# Fitting a nanobody to a helix-turn-helix regulator

Oily side chains gain from being covered, while charges and backbone groups need polar partners once water is displaced. A binder must meet both demands at this site, a stretch of helices and loops on a helix-turn-helix transcriptional regulator from Campylobacterales.

Target sequence: MEAYQKIKMIRKILGLSQEEFASKIGMKQRNYSYLENGQYELSYRVLRSIIETYDVNLCWFWYGKGEMFCK

Starting nanobody: QVQLQESGGGLVQAGGSLRLSCAASGNISSDNSMGWYRQAPGKEREFVASIIRTGRTRYADSVKGRFTISRDNAKNTVYLQMNSLKPEDTAVYYCAVIQVIYGGGGELKEYWGQGTQVTVSS

In silico complex, binder last:
């Protein structure tokens, strides 16, 4: 799975719209839409914001190990 | 495949309470969301509440403060405690599960229950 596909899965499992998800990480919805569709490079800053905002498990994100969210 | 069975609906007076339950069975992945939607006659199905395995919740504005969603992960069961019920809460309530399927490259699957009727009389 590509990083942008994992980000979309995170959003969908949380049940958030692109606008809701993007607003909580300080992104405009249009830019987030490009990110989620693989049309925009994922920066370290944006990735860090997603992980910290939504409690994403980094081992899951990088290695596919464990559950999507930190307990 | 995932099968969902709702229970706990019924007829209640305005101001009353009901508790809905939904048991999920079958092939449940650990990365899922469980939730409730409702549909009143002549209206579109609308989101009510959801909860992920780690306990993070979401609520529609119309039910915040009155409804509480919870889940029992060991039983794969989600609950909706509905307090201070109003006639506008009258609807068929549907349980939903959204989960990640990791085979092939990953995908999301949605599963829906048959629905349970909630009727709130004035």
């Amino acid at each position: 799975m590509e990083a942008y596909q994992k980000i979309k899965m995170i959003r969908k499992i949380l049940g958030l719209s692109q606008e809701e998800f993007a607003s909580k990480i300080g992104m405009k919805q249009r830019n987030y839409s490009y990110l989620e569709n693989g049309q925009y490079e994922l920066s370290y800053r944006v990735l860090r914001s997603i992980i910290e905002t939504y409690d994403v498990n980094l081992c899951w994100f990088w290695y596919g190990k464990g559950e999507m969210f930190c307990k | 495949q995932v099968q969902l069975q709702e229970s706990g609906g019924g007829l209640v007076q305005a101001g009353g309470s009901l508790r809905l339950s939904c048991a999920a069975s079958g092939n449940i992945s650990s990365d899922n969301s469980m939730g409730w939607y409702r549909q009143a006659p002549g209206k579109e199905r609308e989101f009510v509440a959801s909860i992920i395995r780690t306990g993070r919740t979401r609520y529609a504005d119309s039910v915040k403060g009155r409804f509480t969603i919870s889940r029992d992960n060991a039983k794969n069961t989600v609950y909706l405690q509905m307090n201070s019920l109003k006639p506008e809460d009258t609807a068929v309530y549907y349980c939903a599960v959204i989960q990640v399927i990791y085979g092939g490259g990953g995908e999301l699957k949605e599963y829906w229950g048959q629905g349970t009727q909630v009727t709130v009389s004035s």

Numbering is sequential along each chain, without an antibody scheme. Every replacement is in the binder and is made on the running best. All structures, and all gains, losses and ties, are computed estimates rather than measurements.

## Round 1: I52E and V100P

Problem: Ile52 in CDR2 packs against target Ile13, Leu14 and Phe69, and Val100 in CDR3 against target Met9 and Ile13. What do glutamate and proline do here?

Solution: The variant is predicted to bind far more weakly, with no reliable pose. Burying a charge among oily groups is probably costly, and proline may distort CDR3.

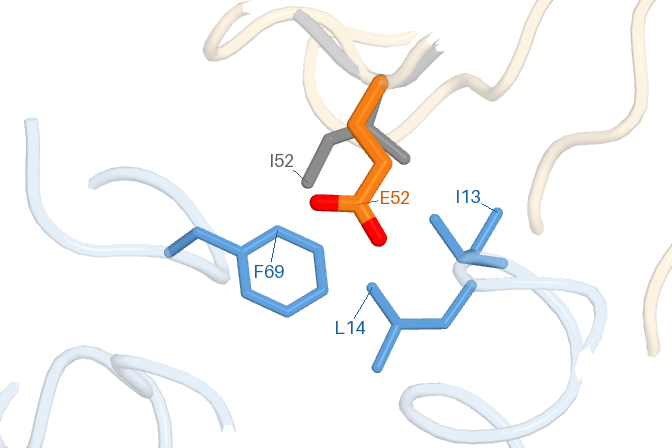
I52E laid onto the earlier pose by target Ile13, Leu14 and Phe69, with the old side chain gray, the new one orange and target residues blue. Here and below, any dashes link polar atoms that lie close in one sampled model; the text goes by what most predictions agree on, which may be fewer bonds.

## Round 2: I52R and G105P

Problem: Ile52 takes a positive charge in the same oily patch, while Gly105, which grazes target Met1, becomes proline. How does binding respond?

Solution: Much weaker binding is predicted, and no dependable pose emerges. The patch may dislike either charge, though stiffening CDR3 could also be responsible.

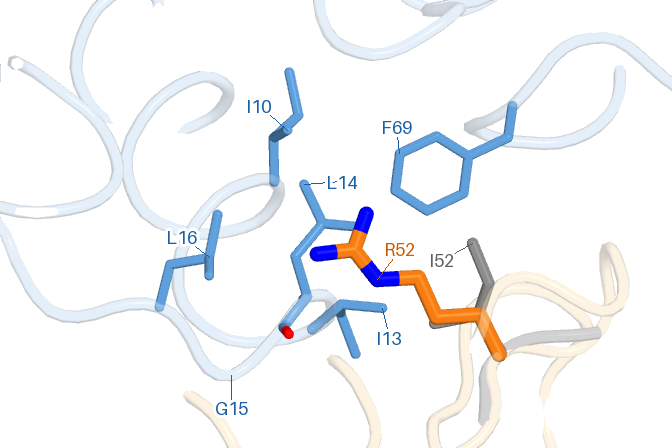
I52R laid onto the earlier pose near target Ile13, Leu14 and Phe69.

## Round 3: I98L and L108G

Problem: In CDR3, Ile98 brushes target Ile13, and Leu108 lies against target Met9, Lys12 and Ile13. What follows from reshaping one side chain and removing the other?

Solution: This design is predicted to bind much more weakly and cannot be placed confidently. Losing leucine's cover over the target helix is the likelier cause.

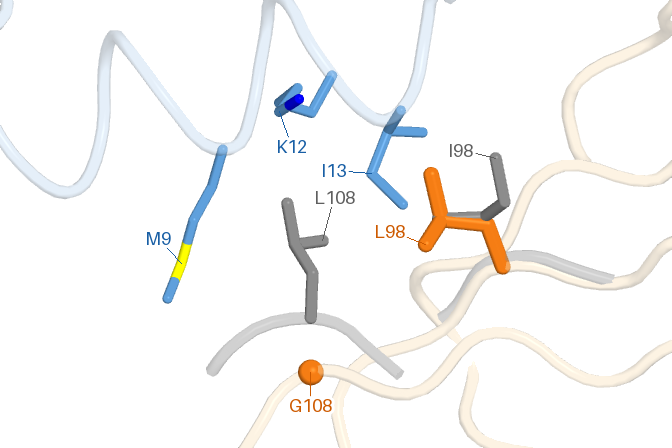
L108G and I98L laid onto the earlier pose by target Met9, Lys12 and Ile13.

## Round 4: I52E and T54V

Problem: Glutamate again replaces the oily Ile52, while Thr54, just reaching target Phe69, Cys70 and Lys71, trades its hydroxyl for a methyl. How does this pair fare?

Solution: It is predicted to bind far more weakly, without a trustworthy pose. The glutamate shared with round 1 is the natural suspect, so the starting design remains the running best.

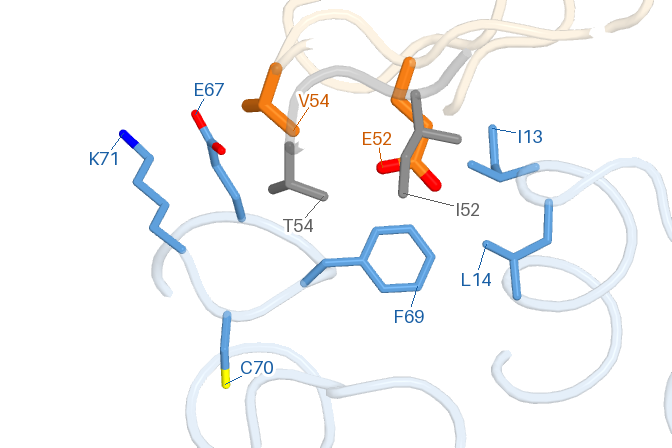
I52E and T54V near target Ile13, Leu14, Phe69, Cys70 and Lys71.

## Round 5: S33A and I98R

Problem: Ser33 in CDR1 packs against target Ile13 and hydrogen-bonds to its backbone, while Ile98 only skims that residue. What do alanine and arginine change?

Solution: The variant is predicted to bind more tightly and becomes the running best. Ala33 keeps the packing, and Arg98 hydrogen-bonds to the backbone of target Lys12 and Ile13, plausibly capping exposed carbonyls at the helix end.

Elsewhere, binder Thr54 settles against target Phe69, binder Arg58 bonds to the target's Leu14 backbone, and binder Ile52 loses its packing on target Ile13.

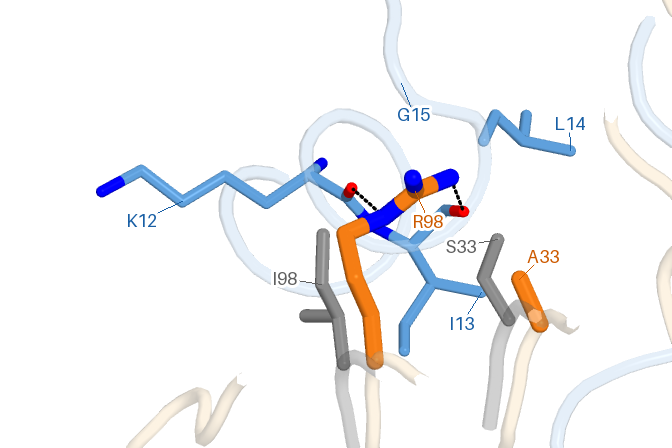
I98R and S33A beside target Lys12, Ile13, Leu14 and Gly15.

## Round 6: E107R and E110D

Problem: In CDR3, Glu107 grazes target Met9, and Glu110 has no lasting contact. Does reversing one charge and shortening the other side chain matter?

Solution: The design is predicted to bind more tightly, so both replacements stay. Neither gains a contact, leaving the reason unclear. Binder Asp31 rests against target Glu67, and binder Arg98 exchanges its bond to target Ile13 for packing.

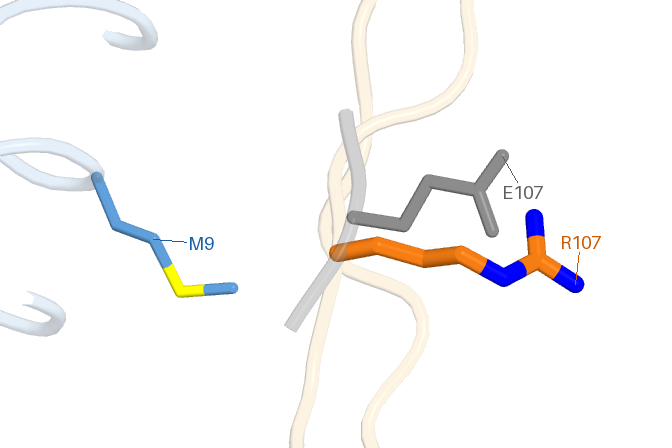
E107R near target Met9.

## Round 7: A33F and R107K

Problem: Ala33 sits against target Ile13, and Arg107 lightly touches target Met9. What happens with a ring at the first position and lysine at the second?

Solution: Predicted binding is far weaker, with no convincing pose. Lysine preserves the charge, so crowding by phenylalanine seems the better explanation.

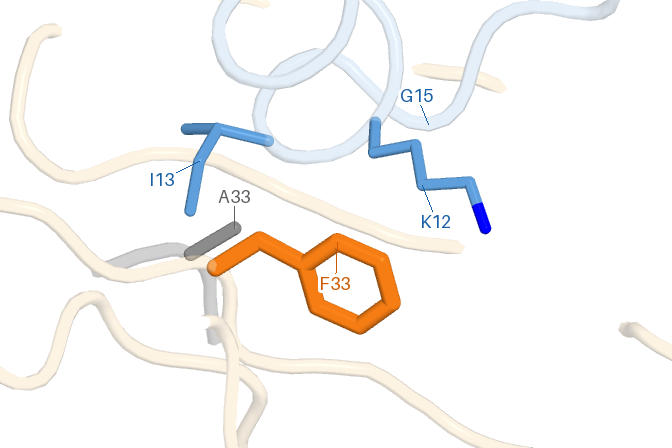
A33F beside target Lys12, Ile13 and Gly15.

## Round 8: R98H and G106P

Problem: Arg98 bonds to the target's Lys12 backbone and packs against target Ile13, while Gly106 skims target Met1 and Met9. How do histidine and proline compare?

Solution: The pair is predicted to bind much more weakly. Pro106 packs against both methionines, but binder Tyr102 leaves target Met1, and His98 merely brushes target Ile13. Histidine is probably too short to keep the backbone bond.

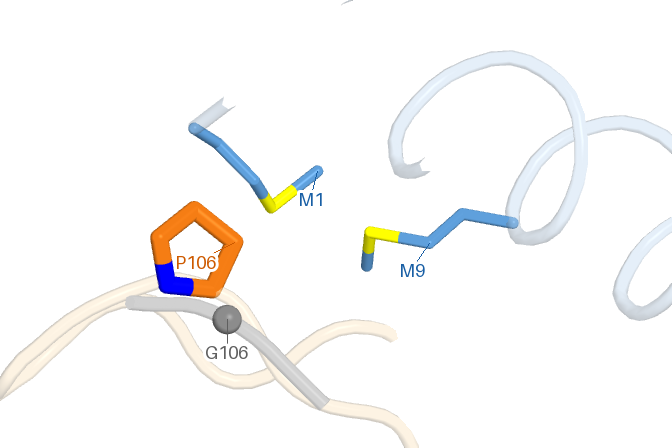
G106P beside target Met1 and Met9.

## Round 9: I52W and Q99F

Problem: Ile52 rests on target Leu14 and Phe69, and Gln99 grazes target Ile13. What do two aromatic rings bring?

Solution: Far weaker binding is predicted, and the pose is unresolved. Tryptophan is suitably hydrophobic but may be too large, and phenylalanine could disturb CDR3.

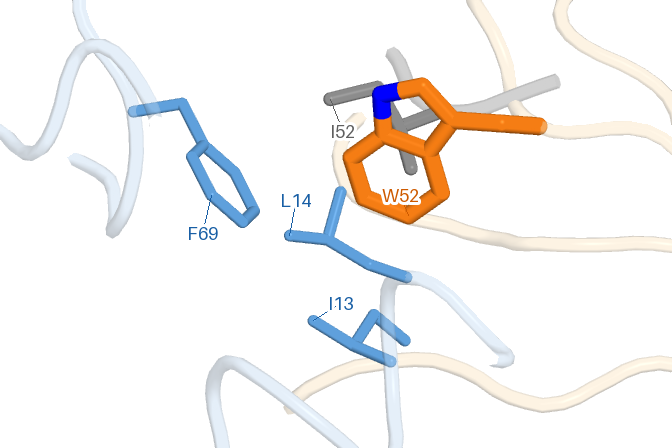
I52W near target Ile13, Leu14 and Phe69.

## Round 10: S30W and L108F

Problem: Ser30 in CDR1 touches target Glu67, and Leu108 covers target Met9, Lys12 and Ile13. What does enlarging both do?

Solution: The variant is predicted to bind much more weakly and has no reliable placement. Either ring could obstruct docking; with round 3, this hints that leucine is well sized for position 108.

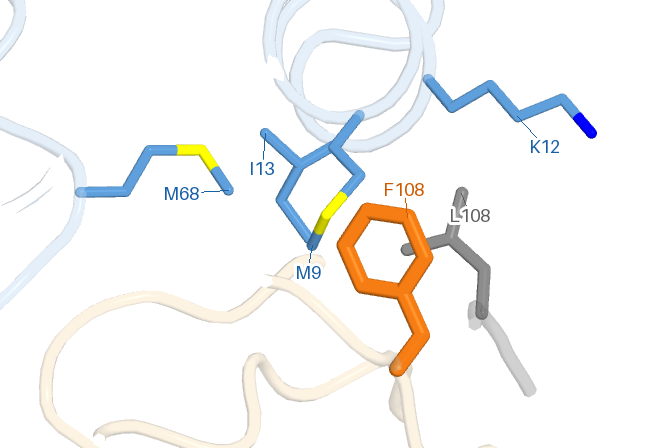
L108F near target Met9, Lys12, Ile13 and Met68.

## Round 11: T54I and V100Y

Problem: Thr54 packs against target Phe69 and Lys71, and Val100 against target Met9 and Ile13. How do isoleucine and tyrosine perform?

Solution: The design is predicted to bind far more weakly. Ile54 keeps the same partners, while Tyr100 leaves target Ile13 and spreads over target Met1, Met9, Trp60 and Met68. It appears to displace binder Tyr102, which loses its packing on Met1 and its hydrogen bond to Trp60. Binder Arg58 also loses its bond to target Leu14.

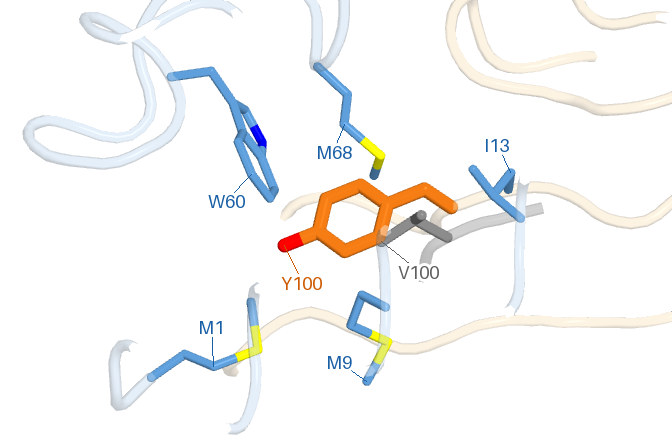
V100Y among target Met1, Met9, Ile13, Trp60 and Met68.

## Round 12: I52L and T54H

Problem: Ile52, against target Leu14 and Phe69, becomes its isomer, and Thr54, against target Phe69 and Lys71, becomes histidine. What is the effect?

Solution: Much weaker binding is predicted. Leu52 trades target Leu14 for Ile13, His54 keeps only Phe69, and binder Ala33 slips off target Ile13. Binder Arg56 moves away from target Lys24. Shape may matter here as much as oiliness, though the two replacements cannot be separated.

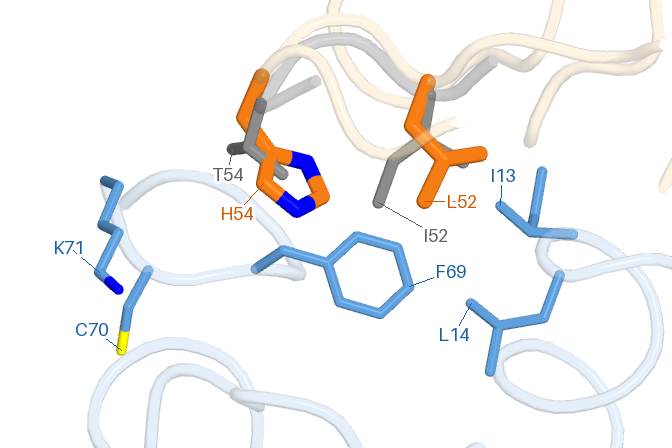
I52L and T54H near target Ile13, Leu14, Phe69 and Lys71.

## Round 13: K109E

Problem: Lys109 in CDR3 makes no persistent contact with the target. Does reversing its charge register?

Solution: The variant is predicted to bind more tightly and is the new running best. Glu109 has no steady partner either, so contacts do not explain the gain.

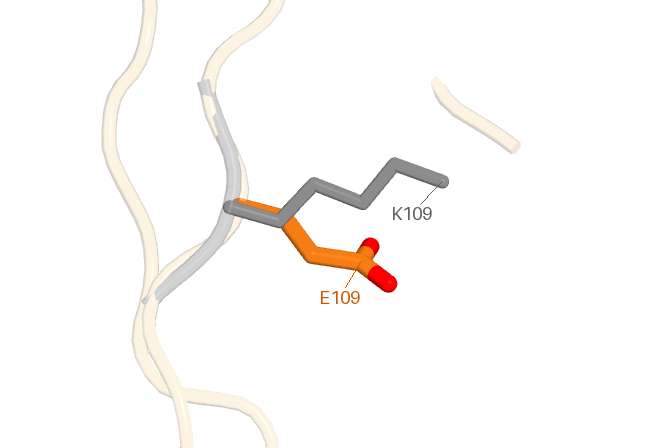
K109E, with no target residue close enough to be drawn.

## Round 14: S30I

Problem: Ser30 lies against target Glu67. What does a branched, oily side chain do there?

Solution: Predicted binding is about the same, and serine stays. Ile30 touches the same glutamate, while binder Asp31 stops packing against it. A charged neighbour probably offers little reward for added hydrocarbon.

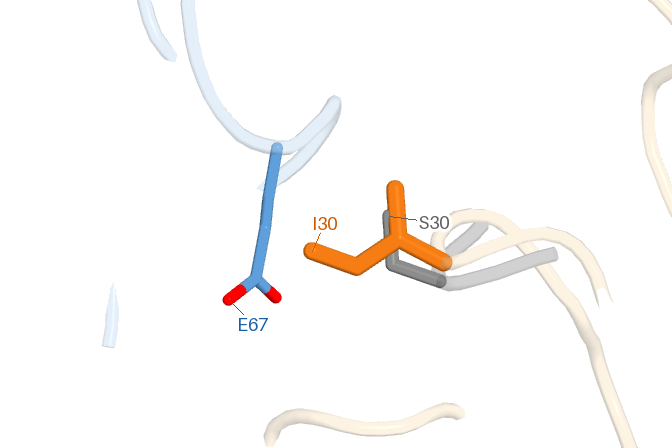
S30I beside target Glu67.

## Round 15: S50W and R58H

Problem: In CDR2, Ser50 grazes target Leu14. Arg58 bonds to the backbone of target Leu14 and Gly15 and packs against target Gly15 and Leu16. What do tryptophan and histidine make of this stretch?

Solution: The design is predicted to bind more tightly, and both replacements are kept. Trp50 covers target Leu14 and Gly15 and hydrogen-bonds to the target's Ile13 backbone. His58 gives up the backbone bonds but stays on target Leu16 and bonds to target Glu20, while binder Ile52 regains target Ile13. The shorter histidine may make room for tryptophan, which offers both a broad face and a hydrogen-bond donor.

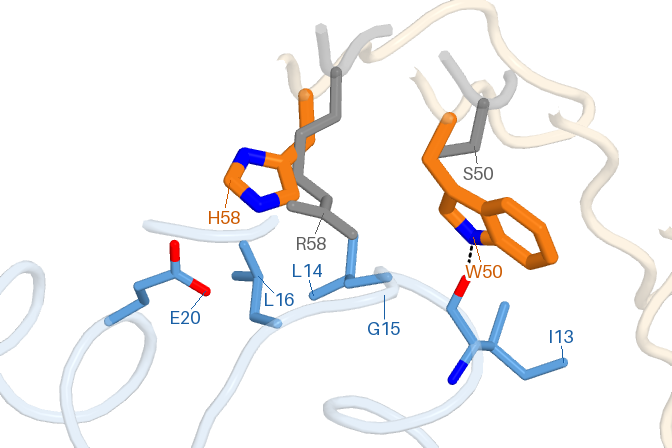
R58H and S50W along target Ile13, Leu14, Gly15, Leu16 and Glu20.

## Round 16: D31V and R56D

Problem: Asp31 packs against target Glu67 and Met68 and bonds to the latter's backbone. Arg56 bonds to the target's Thr53 backbone, packs against target Tyr54 and forms a salt bridge with target Asp55. Each also sits near a like charge, target Glu67 and Lys24 respectively. What do valine and aspartate do?

Solution: The pair is predicted to bind far more weakly, with no credible pose. The lost bonds probably outweigh any relief from repulsion, and Asp56 would face the negative target Asp55.

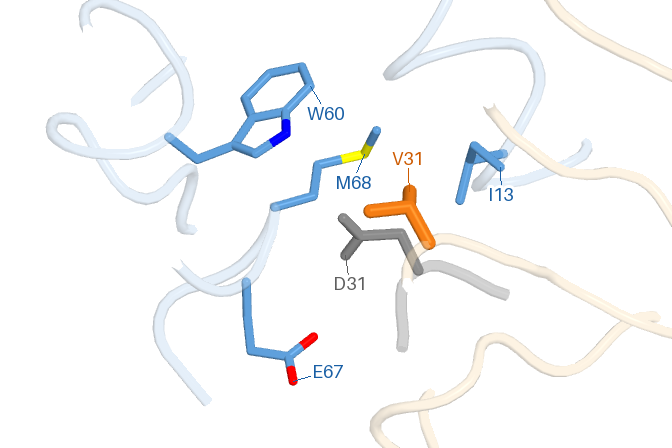
D31V near target Ile13, Trp60, Glu67 and Met68.

## What this target wants

The best design is that of round 15, carrying S33A, S50W, R58H, I98R, E107R, K109E and E110D. It has a confidently modelled interface and is predicted to bind far more tightly than the start.

Final nanobody: QVQLQESGGGLVQAGGSLRLSCAASGNISSDNAMGWYRQAPGKEREFVAWIIRTGRTHYADSVKGRFTISRDNAKNTVYLQMNSLKPEDTAVYYCAVRQVIYGGGGRLEDYWGQGTQVTVSS

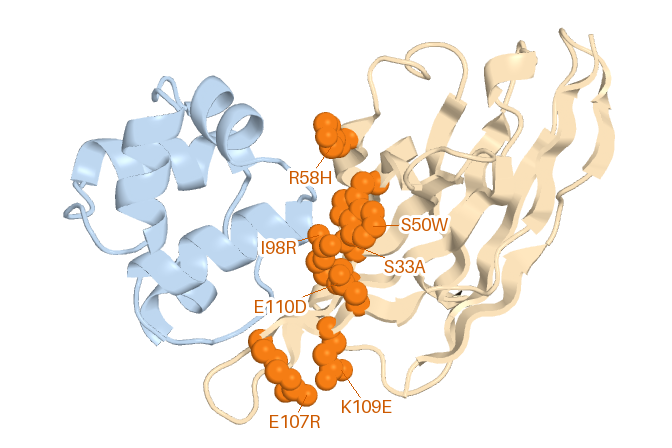
The final complex, with the target pale blue, the binder pale orange and side chains that differ from the start as orange spheres.

The predictions favor close-fitting hydrophobic cover of target Met9, Ile13, Leu14 and Phe69, supplied by binder Ile52, Val100, Leu108 and a small Ala33. They also favor donors long enough to reach the target backbone at Lys12 and Ile13, here binder Arg98 and Trp50.

Around this core, the favored design pairs binder Asp31 with the target's Met68 backbone, binder Arg53 with target Glu67, binder Arg56 with target Asp55, binder His58 with target Glu20, and binder Tyr102 with target Trp60. Binder Glu109 helps for reasons the contacts do not reveal.

The predictions discourage charge or reshaping at binder position 52, replacing binder Thr54, aromatic rings at 33, 100 or 108, glycine at 108, and proline at 100, 105 or 106. Each was tried alongside another replacement, so these cautions remain inferences.